Nanobody variants against a Tenacibaculum HPt domain-containing protein

The target, an HPt domain-containing protein from Tenacibaculum (possibly one domain of it): MKKLPDLSKFDEICDNDADFKNQMINILKKEFPNEQKLFYESFEAKKYKETAEIVHKLKHKVNLLNLEDGYLLASEFEKKLLNGSIELSDDFIDILTKIEQFLKKI

The starting binder, a 124-residue nanobody (VHH): AVQLQASGGGFVQPGGSLRLSCAASGFPFSVYGMGWFRQAPGKEREFVSYISQSGKKTYYADSVKGRFTISRDNSKNTVYLQMNSLRAEDTATYYCAKALQFLYTPEEEDYDYWGQGTQVTVSS

A model of the two together, with the target as the first chain:
Amino acid sequence: MKKLPDLSKFDEICDNDADFKNQMINILKKEFPNEQKLFYESFEAKKYKETAEIVHKLKHKVNLLNLEDGYLLASEFEKKLLNGSIELSDDFIDILTKIEQFLKKI
Amino acid sequence: AVQLQASGGGFVQPGGSLRLSCAASGFPFSVYGMGWFRQAPGKEREFVSYISQSGKKTYYADSVKGRFTISRDNSKNTVYLQMNSLRAEDTATYYCAKALQFLYTPEEEDYDYWGQGTQVTVSS
């Protein structure tokens, strides 16, 4: 079942504080594109240890956007990268694309 | 540049109290959770406490529950650790750290910036 990103976990964190929620969304909109760029640069350069470090940061944003299966996949992909494997890379890139599209809508 | 300056450590007798401070700059402090970790000589760094962005949620390692209190003042960009009923086993360098993102985590790899630490020594 392919789930789409949402902001439901932000309500738990922000306790109905709309200004705080907007602050967090703005920070996410600034950080995610930079981390996504670093992922592609390191991955295309086959620097898989660096790639794994970036995946580690990105998976927490995946989790924040309520993509629990995506978080588990990102965690496994991180382990694969540390072992020199690129298994799951296409699935992870699909998750990043969904997040990118979601952040443009909000 | 991100800076975290921990202070307030020192020498104290068992049963005594200390209050640690961590002054933060270079990032939007109120948007991130903060943690305290400690490392005794010859041991691995361990989680001590975490506080959420608003200060409404706090988490503690079992070894310090009921004795330590984490707090923050977002107007001063500072996080605190009140340590009461100190024991010899609390002797360590205490580090404050900025969480990578918005959610609670006790895992040290989920913190991307670290202070230089402050020494706490509990001895008779």

The site is almost entirely helical. In the starting model, the binder's CDR1 lies against target Q23, M24, I27 and E31, while CDR2 meets target F20 and the loop residue D15. CDR3 covers the hydrophobic target residues I13, M24 and L64 and the polar H56, K57 and H60.

All structures and outcomes here come from computation, not experiment. Each design mutates the baseline, meaning the best binder so far, and is compared with it. Numbering is sequential along each chain and follows no antibody scheme.

1. Q: Binder E107, in CDR3, has no stable contact with the target. Does E107D confer improved recognition? A: No; predicted recognition is unaffected, and the starting design remains the baseline. D107 makes no lasting contact either, so shortening this acidic side chain probably changes little at the interface.

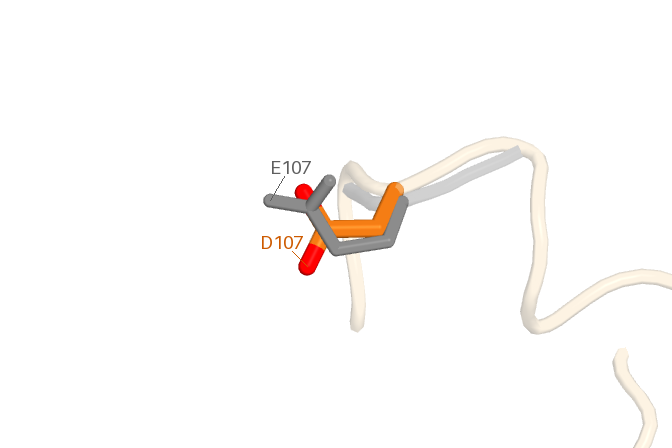
E107D is shown with the old side chain gray and the new one orange; target residues, blue in close-ups, are too distant to appear here. Throughout, dashed lines are the polar contacts of just the one model drawn; a bond that most other predictions lack is treated as absent in the text.

2. Q: Binder D110, in CDR3, hydrogen-bonds to target H56 and H60 and rests against the latter. True or false: compared with the baseline, D110L changes binding very little. A: False; predicted binding deteriorates, and D110 stays. The variant cannot be placed reliably on the target. Leucine's side chain forms no hydrogen bonds, so losing the links to the histidines is a likely cause.

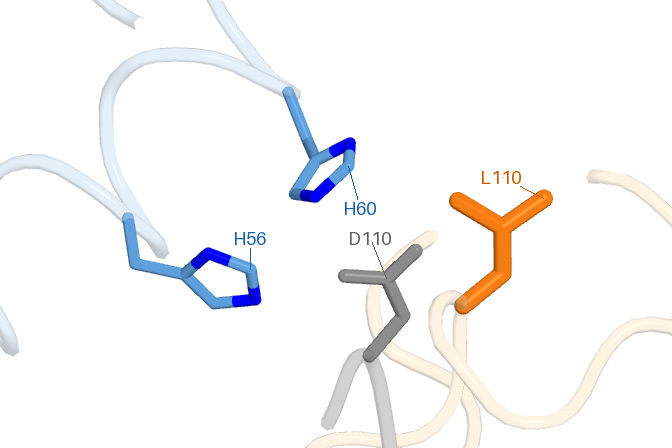
D110L is shown with target H56 and H60.

3. Q: Binder T105, in CDR3, does not consistently touch the target. Does T105S weaken the interaction? A: No, the modelled interaction is essentially unaffected, and the baseline is unchanged. S105 also finds no steady partner. Serine keeps the hydroxyl and drops a methyl group that appears to matter little in this design.

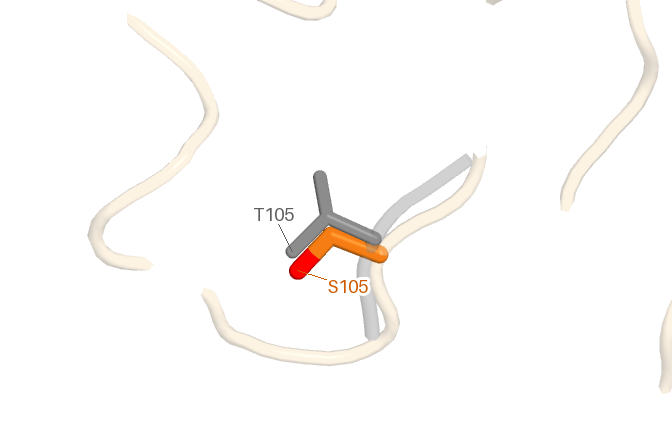
T105S is shown with no target residue near enough to draw.

4. Q: In CDR3, binder Q101 touches and hydrogen-bonds to target H60, while binder E109 lies against target H56 and makes a backbone hydrogen bond with it. Where does the variant with Q101E and E109R land relative to the baseline? A: Above it in the predictions, and it becomes the baseline. E101 stays against target H60 and forms a salt bridge with K61, though close to the target's like-charged E31 and E35. R109 contacts and hydrogen-bonds to target H56 and adds a salt bridge with E78. Elsewhere, binder L103 gains target N63, binder V31 leaves target M24, and binder Y32 loses its hydrogen bond to target E31. The new charge pairs plausibly explain the gain, but neither mutation can be credited alone.

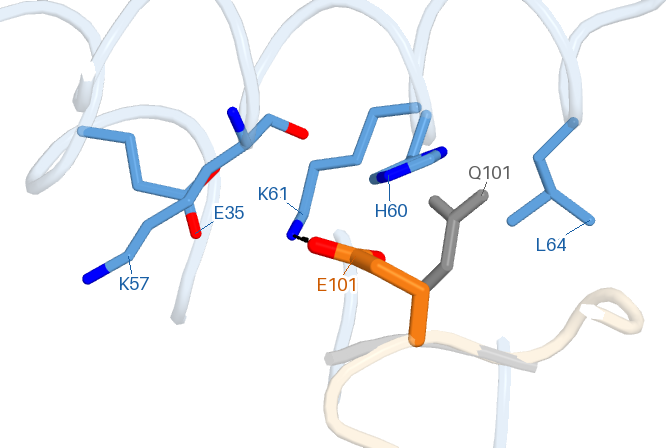
Q101E is shown with target E35, K57, H60, K61 and L64.

5. Q: Binder L103, in CDR3, nestles against target I13, N63 and L64. Does L103S confer improved recognition of the target? A: No, predicted recognition worsens, so L103 is kept. S103 only grazes target I13 and is probably too small and polar to replace leucine's packing. Binder F102 also loses target I27. The design falls back even though binder P28 meets target I27, binder Y32 regains its bond to target E31, and binder E101 is no longer near the target's acids.

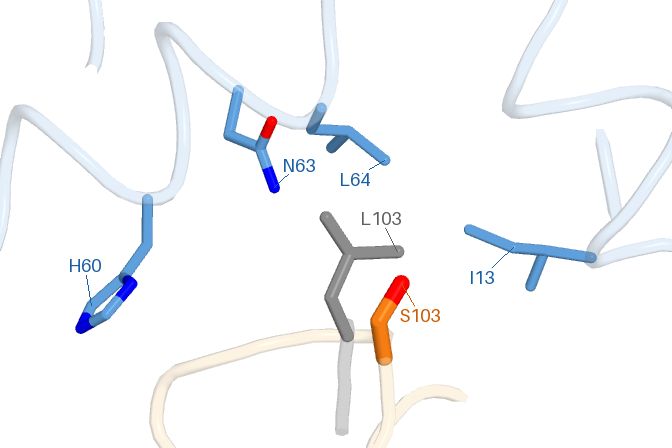
L103S is shown with target I13, H60, N63 and L64.

6. Q: Binder Y32, in CDR1, brushes target I27 and E31, and binder F102, in CDR3, presses against target M24, I27 and L64. True or false: Y32K with F102T changes binding very little. A: False; computed binding deteriorates sharply, and neither mutation is kept. No dependable pose emerges. Removing aromatic rings beside a hydrophobic surface is a plausible cause, but this design cannot separate the two effects.

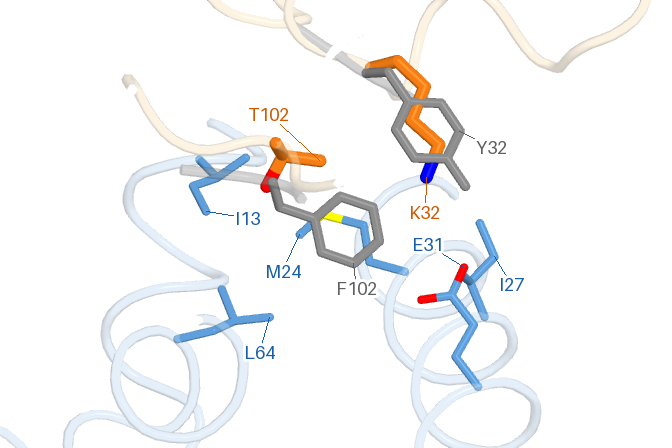
F102T and Y32K are laid onto the earlier design's pose, with target I13, M24, I27, E31 and L64.

7. Q: Binder R109 lies along target H56, hydrogen-bonds to it and pairs with target E78. Does R109G weaken the interaction? A: Yes, it greatly weakens the predicted interaction, and R109 stays. The variant's position on the target is uncertain. Glycine has no side chain for packing or a salt bridge, and it may also make CDR3 too flexible.

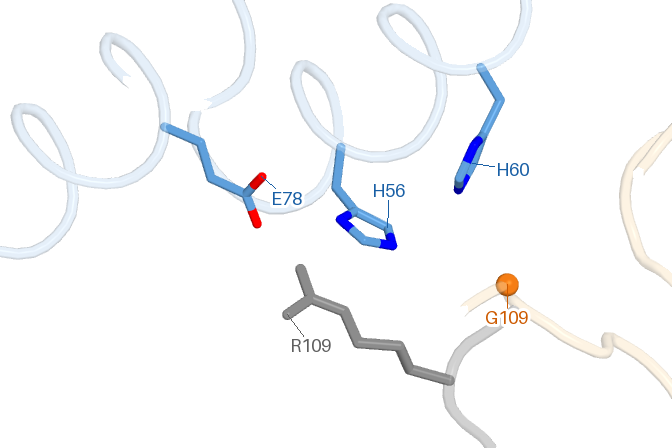
R109G is laid onto the earlier design's pose, with target H56, H60 and E78.

8. Q: The ring of binder F102 sits on target M24, I27 and L64. Where does a variant with only F102T land relative to the baseline? A: Far below it in predicted binding, so the baseline holds. Again there is no reliable pose, probably because threonine is too short to cover this hydrophobic patch. F102T is thus sufficient for a large loss like that of design 6, while the effect of Y32K remains unknown.

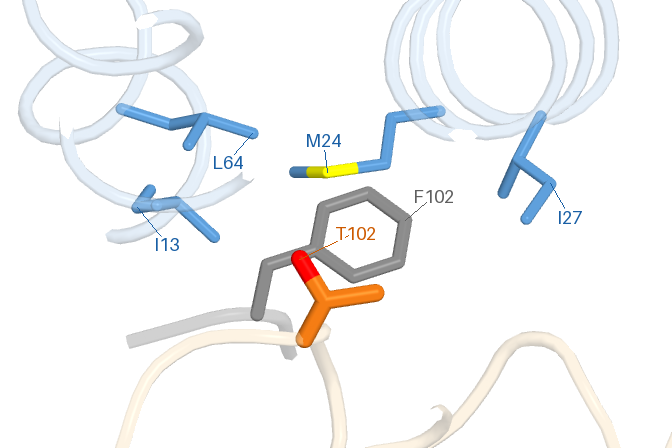
F102T is shown with target I13, M24, I27 and L64.

9. Q: Binder F102 offers a nonpolar face to target M24, I27 and L64. Does F102E confer improved recognition? A: No, modelled recognition worsens greatly, and F102 is retained. The complex cannot be modelled with confidence. Glutamate reaches farther than threonine but would put a charge against nonpolar side chains. Both results suggest that this patch needs a large hydrophobic partner.

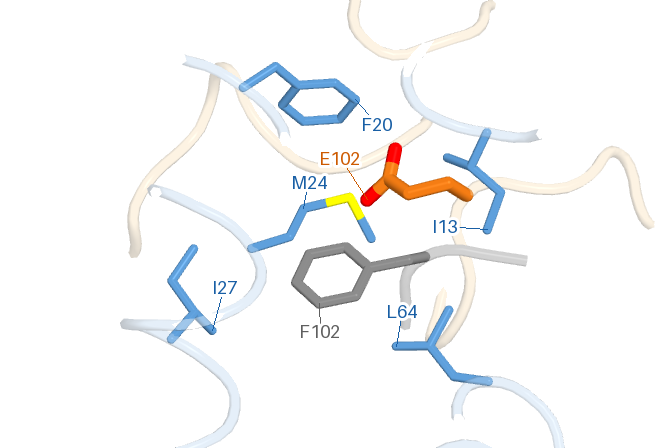
F102E is shown with target I13, F20, M24, I27 and L64.

10. Q: Binder T105 still has no stable target contact in the baseline carrying E101 and R109. True or false: on this background, T105S changes binding very little. A: False; predicted binding improves, and T105S joins the baseline. S105 has no steady partner either, so the contacts do not explain the gain. Since the mutation is neutral in design 3, its effect may depend on the surrounding loop or reflect variation in the predictions.

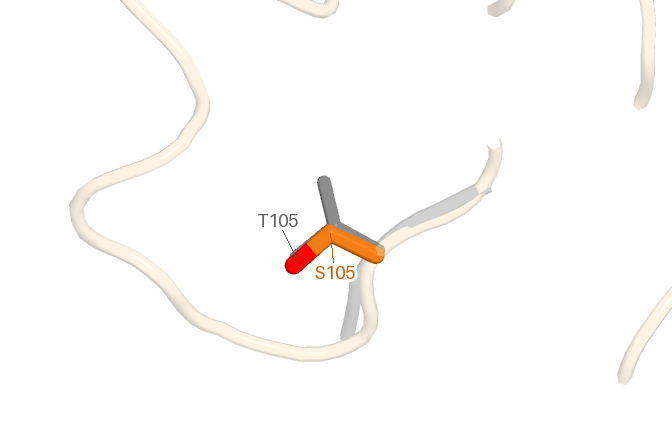
T105S is shown without any target residue in drawing range.

11. Q: Binder Y32 makes only glancing contact with target I27 and E31. Does Y32W weaken the interaction? A: No, the interaction is predicted to tighten, and Y32W is carried forward. W32 settles against target I27, although binder L100 loses contact with target K57. The larger indole ring probably reaches hydrophobic surface that tyrosine only skims.

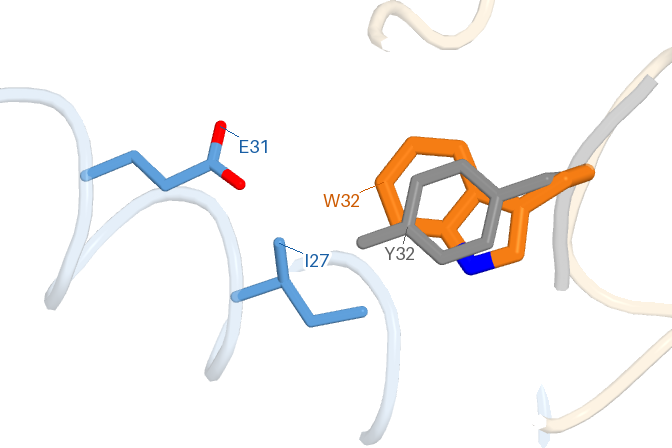
Y32W is shown with target I27 and E31.

12. Q: Binder V31, in CDR1, contacts target F20 and Q23, and binder Q53, in CDR2, contacts target I13 and F20. Where does the variant with V31M and Q53S land relative to the baseline? A: On par in the predictions, and neither mutation is adopted. M31 keeps valine's partners, S53 only brushes glutamine's, and binder L103 picks up target I13, which it does not contact in the current baseline. Both mutations may be tolerated, or their effects may cancel.

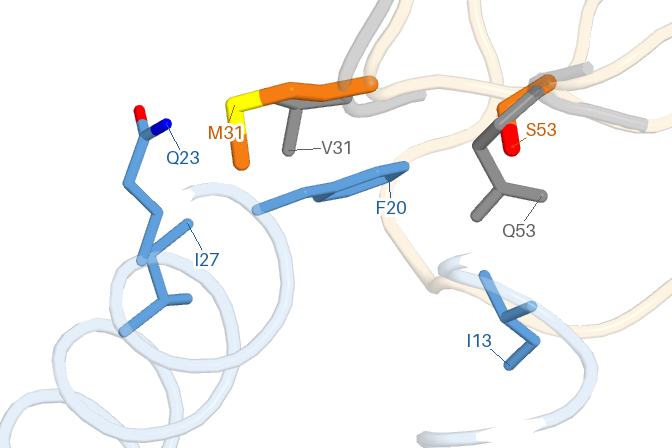
V31M and Q53S are shown with target I13, F20, Q23 and I27.

13. Q: Binder L103 now rests on target N63 and L64. Does L103H confer improved recognition of the target? A: No, computed recognition is far worse, and leucine stays. H103 has only a faint contact with target H60, and binder Q53 loses target I13. A flat, polar imidazole seems a poor substitute for leucine's branched hydrocarbon here.

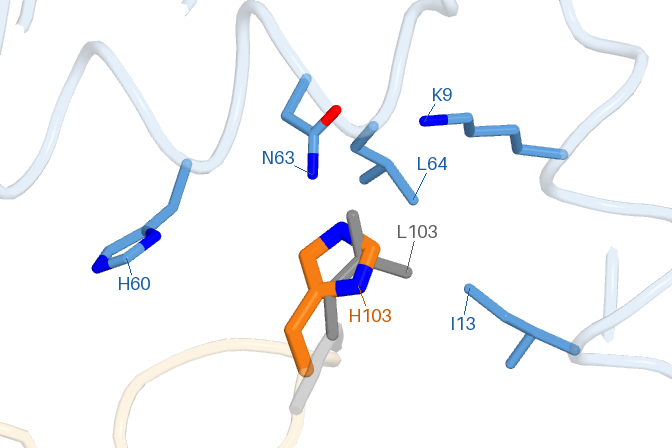
L103H is shown with target K9, I13, H60, N63 and L64.

14. Q: Binder V31 sits against target F20 and Q23. True or false: compared with the baseline, V31P changes binding very little. A: False; binding is expected to deteriorate, so V31 remains. P31 keeps target Q23 but trades F20 for I27, while binder K56 gains packing against target D15 and binder L103 against target I13. The lost aromatic contact or proline's constraint on the CDR1 backbone may outweigh those additions.

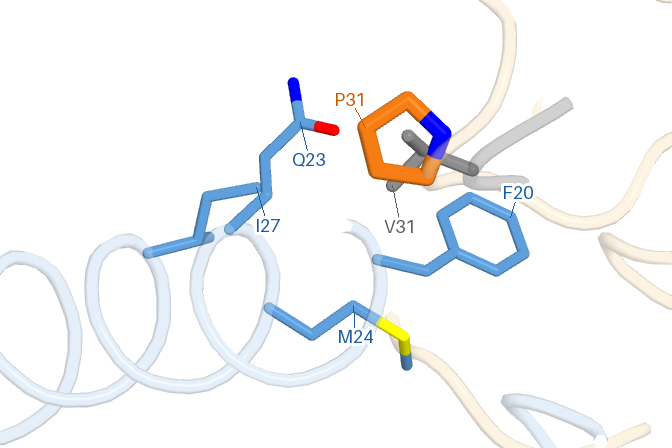
V31P is shown with target F20, Q23, M24 and I27.

15. Q: Binder R109 engages target H56 and bridges to E78, despite the like charge of target K59 nearby. Does R109T weaken the interaction? A: Yes, the modelled interaction is much weaker, and R109 is kept. T109 has no lasting target contact, and binder D110 loses its packing against target H56. As with glycine, the likely problem is a lack of both reach and positive charge.

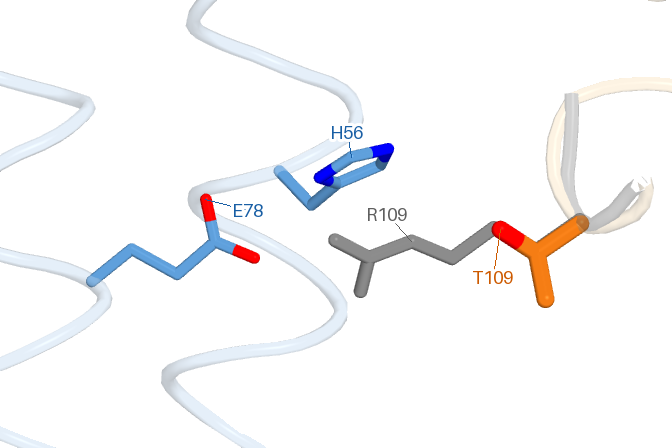
R109T is shown with target H56 and E78.

16. Q: Binder Q53 lies against target I13 and F20, and binder E107 now grazes target H56. Where does the variant with Q53H and E107D land relative to the baseline? A: Far below it in predicted binding, and both mutations are dropped. H53 keeps only target F20, and D107 still grazes target H56. Binder R109 loses its hydrogen bond to that histidine, while binder L103 gains target I13. The neutral result of E107D in design 1 casts suspicion on Q53H, but the baseline has changed, so either could contribute.

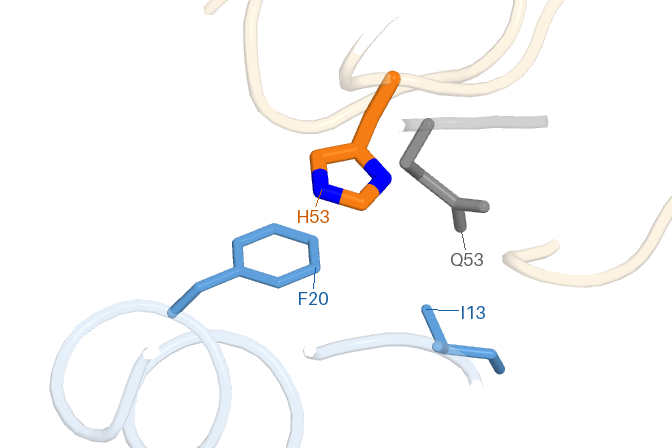
Q53H is shown with target I13 and F20.

17. Q: Binder L103 contacts target N63 and L64, and binder S105 lightly touches target H60. Does L103Y with S105N confer improved recognition? A: No, predicted recognition worsens greatly, and the baseline stands. Y103 lies against target H60, N63 and L64 and hydrogen-bonds to N63 and H60, including the latter's backbone. N105 still only skims target H60, and binder Q53 loses target I13. The added contacts do not explain the loss. Tyrosine may be too bulky or polar here, but its effect is not separated from that of S105N.

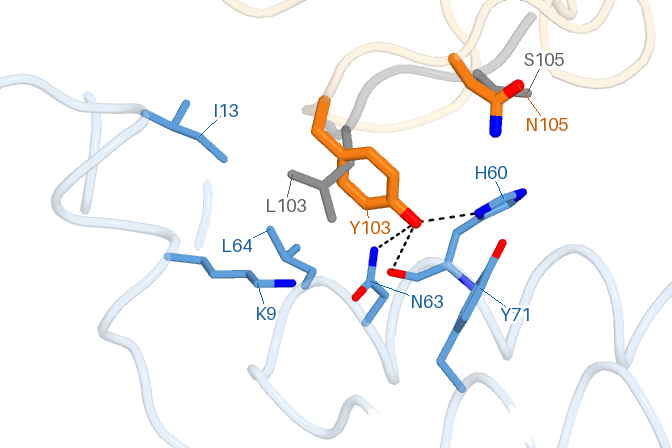
L103Y and S105N are shown with target K9, I13, H60, N63, L64 and Y71.

18. Q: Binder E101 touches target H60 and pairs with K61, near the target's E31 and E35, while binder E107 brushes target H56. True or false: E101Q with E107D changes binding very little. A: False; computed binding deteriorates, and neither mutation is kept. Q101 stays on target H60 without the salt bridge, and D107 still brushes target H56. Target I13 gains binder L103 and loses binder Q53. The salt bridge may be worth more than the nearby repulsion costs, although E107D could share the blame.

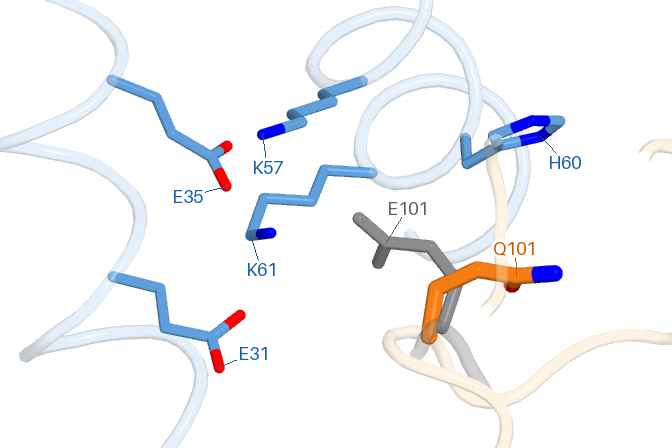
E101Q is shown with target E31, E35, K57, H60 and K61.

The best design overall comes from design 11 and carries Y32W, Q101E, T105S and E109R. It is predicted to bind far better than the start, with moderate confidence in the modelled interface.

Its sequence: AVQLQASGGGFVQPGGSLRLSCAASGFPFSVWGMGWFRQAPGKEREFVSYISQSGKKTYYADSVKGRFTISRDNSKNTVYLQMNSLRAEDTATYYCAKALEFLYSPEERDYDYWGQGTQVTVSS

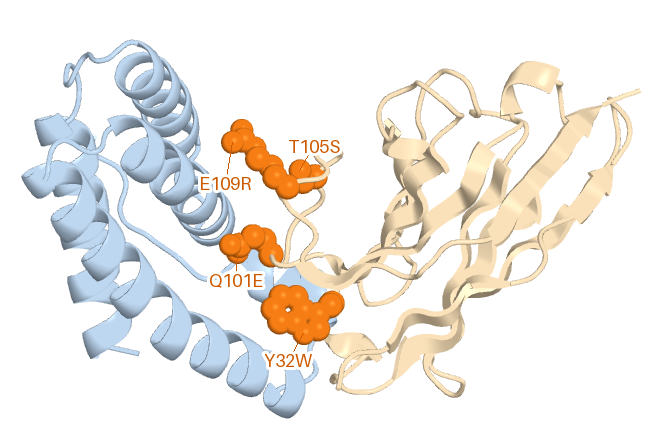
The whole final complex is shown with the target pale blue, the binder pale orange and the side chains that differ from the start as orange spheres.

The predictions favor a binder whose CDR3 combines hydrophobic packing with matched charges. The packing comes from a large nonpolar ring, binder F102, on target M24, I27 and L64, and from an aliphatic side chain, binder L103, on target N63 and L64. Among the charged residues, binder R109 supplies the length and positive charge to engage target H56 and E78, and binder D110 hydrogen-bonds to target H56 and H60. An acid at binder position 101 appears to suit target K61, though that position is never changed alone.

Outside CDR3, the models favor the broad ring of binder W32 on target I27. They retain binder V31 and Q53 around target F20, along with untested salt bridges from binder K56 and K57 to target D15 and E12, respectively. Binder S105 is favored on the later background, for no reason visible in the contacts.

The predictions argue against small or charged residues at binder position 102, polar replacements at 103, short residues at 109, leucine at 110 and proline at 31. They also disfavor Q53H with E107D, and L103Y with S105N despite that pair's extra hydrogen bonds.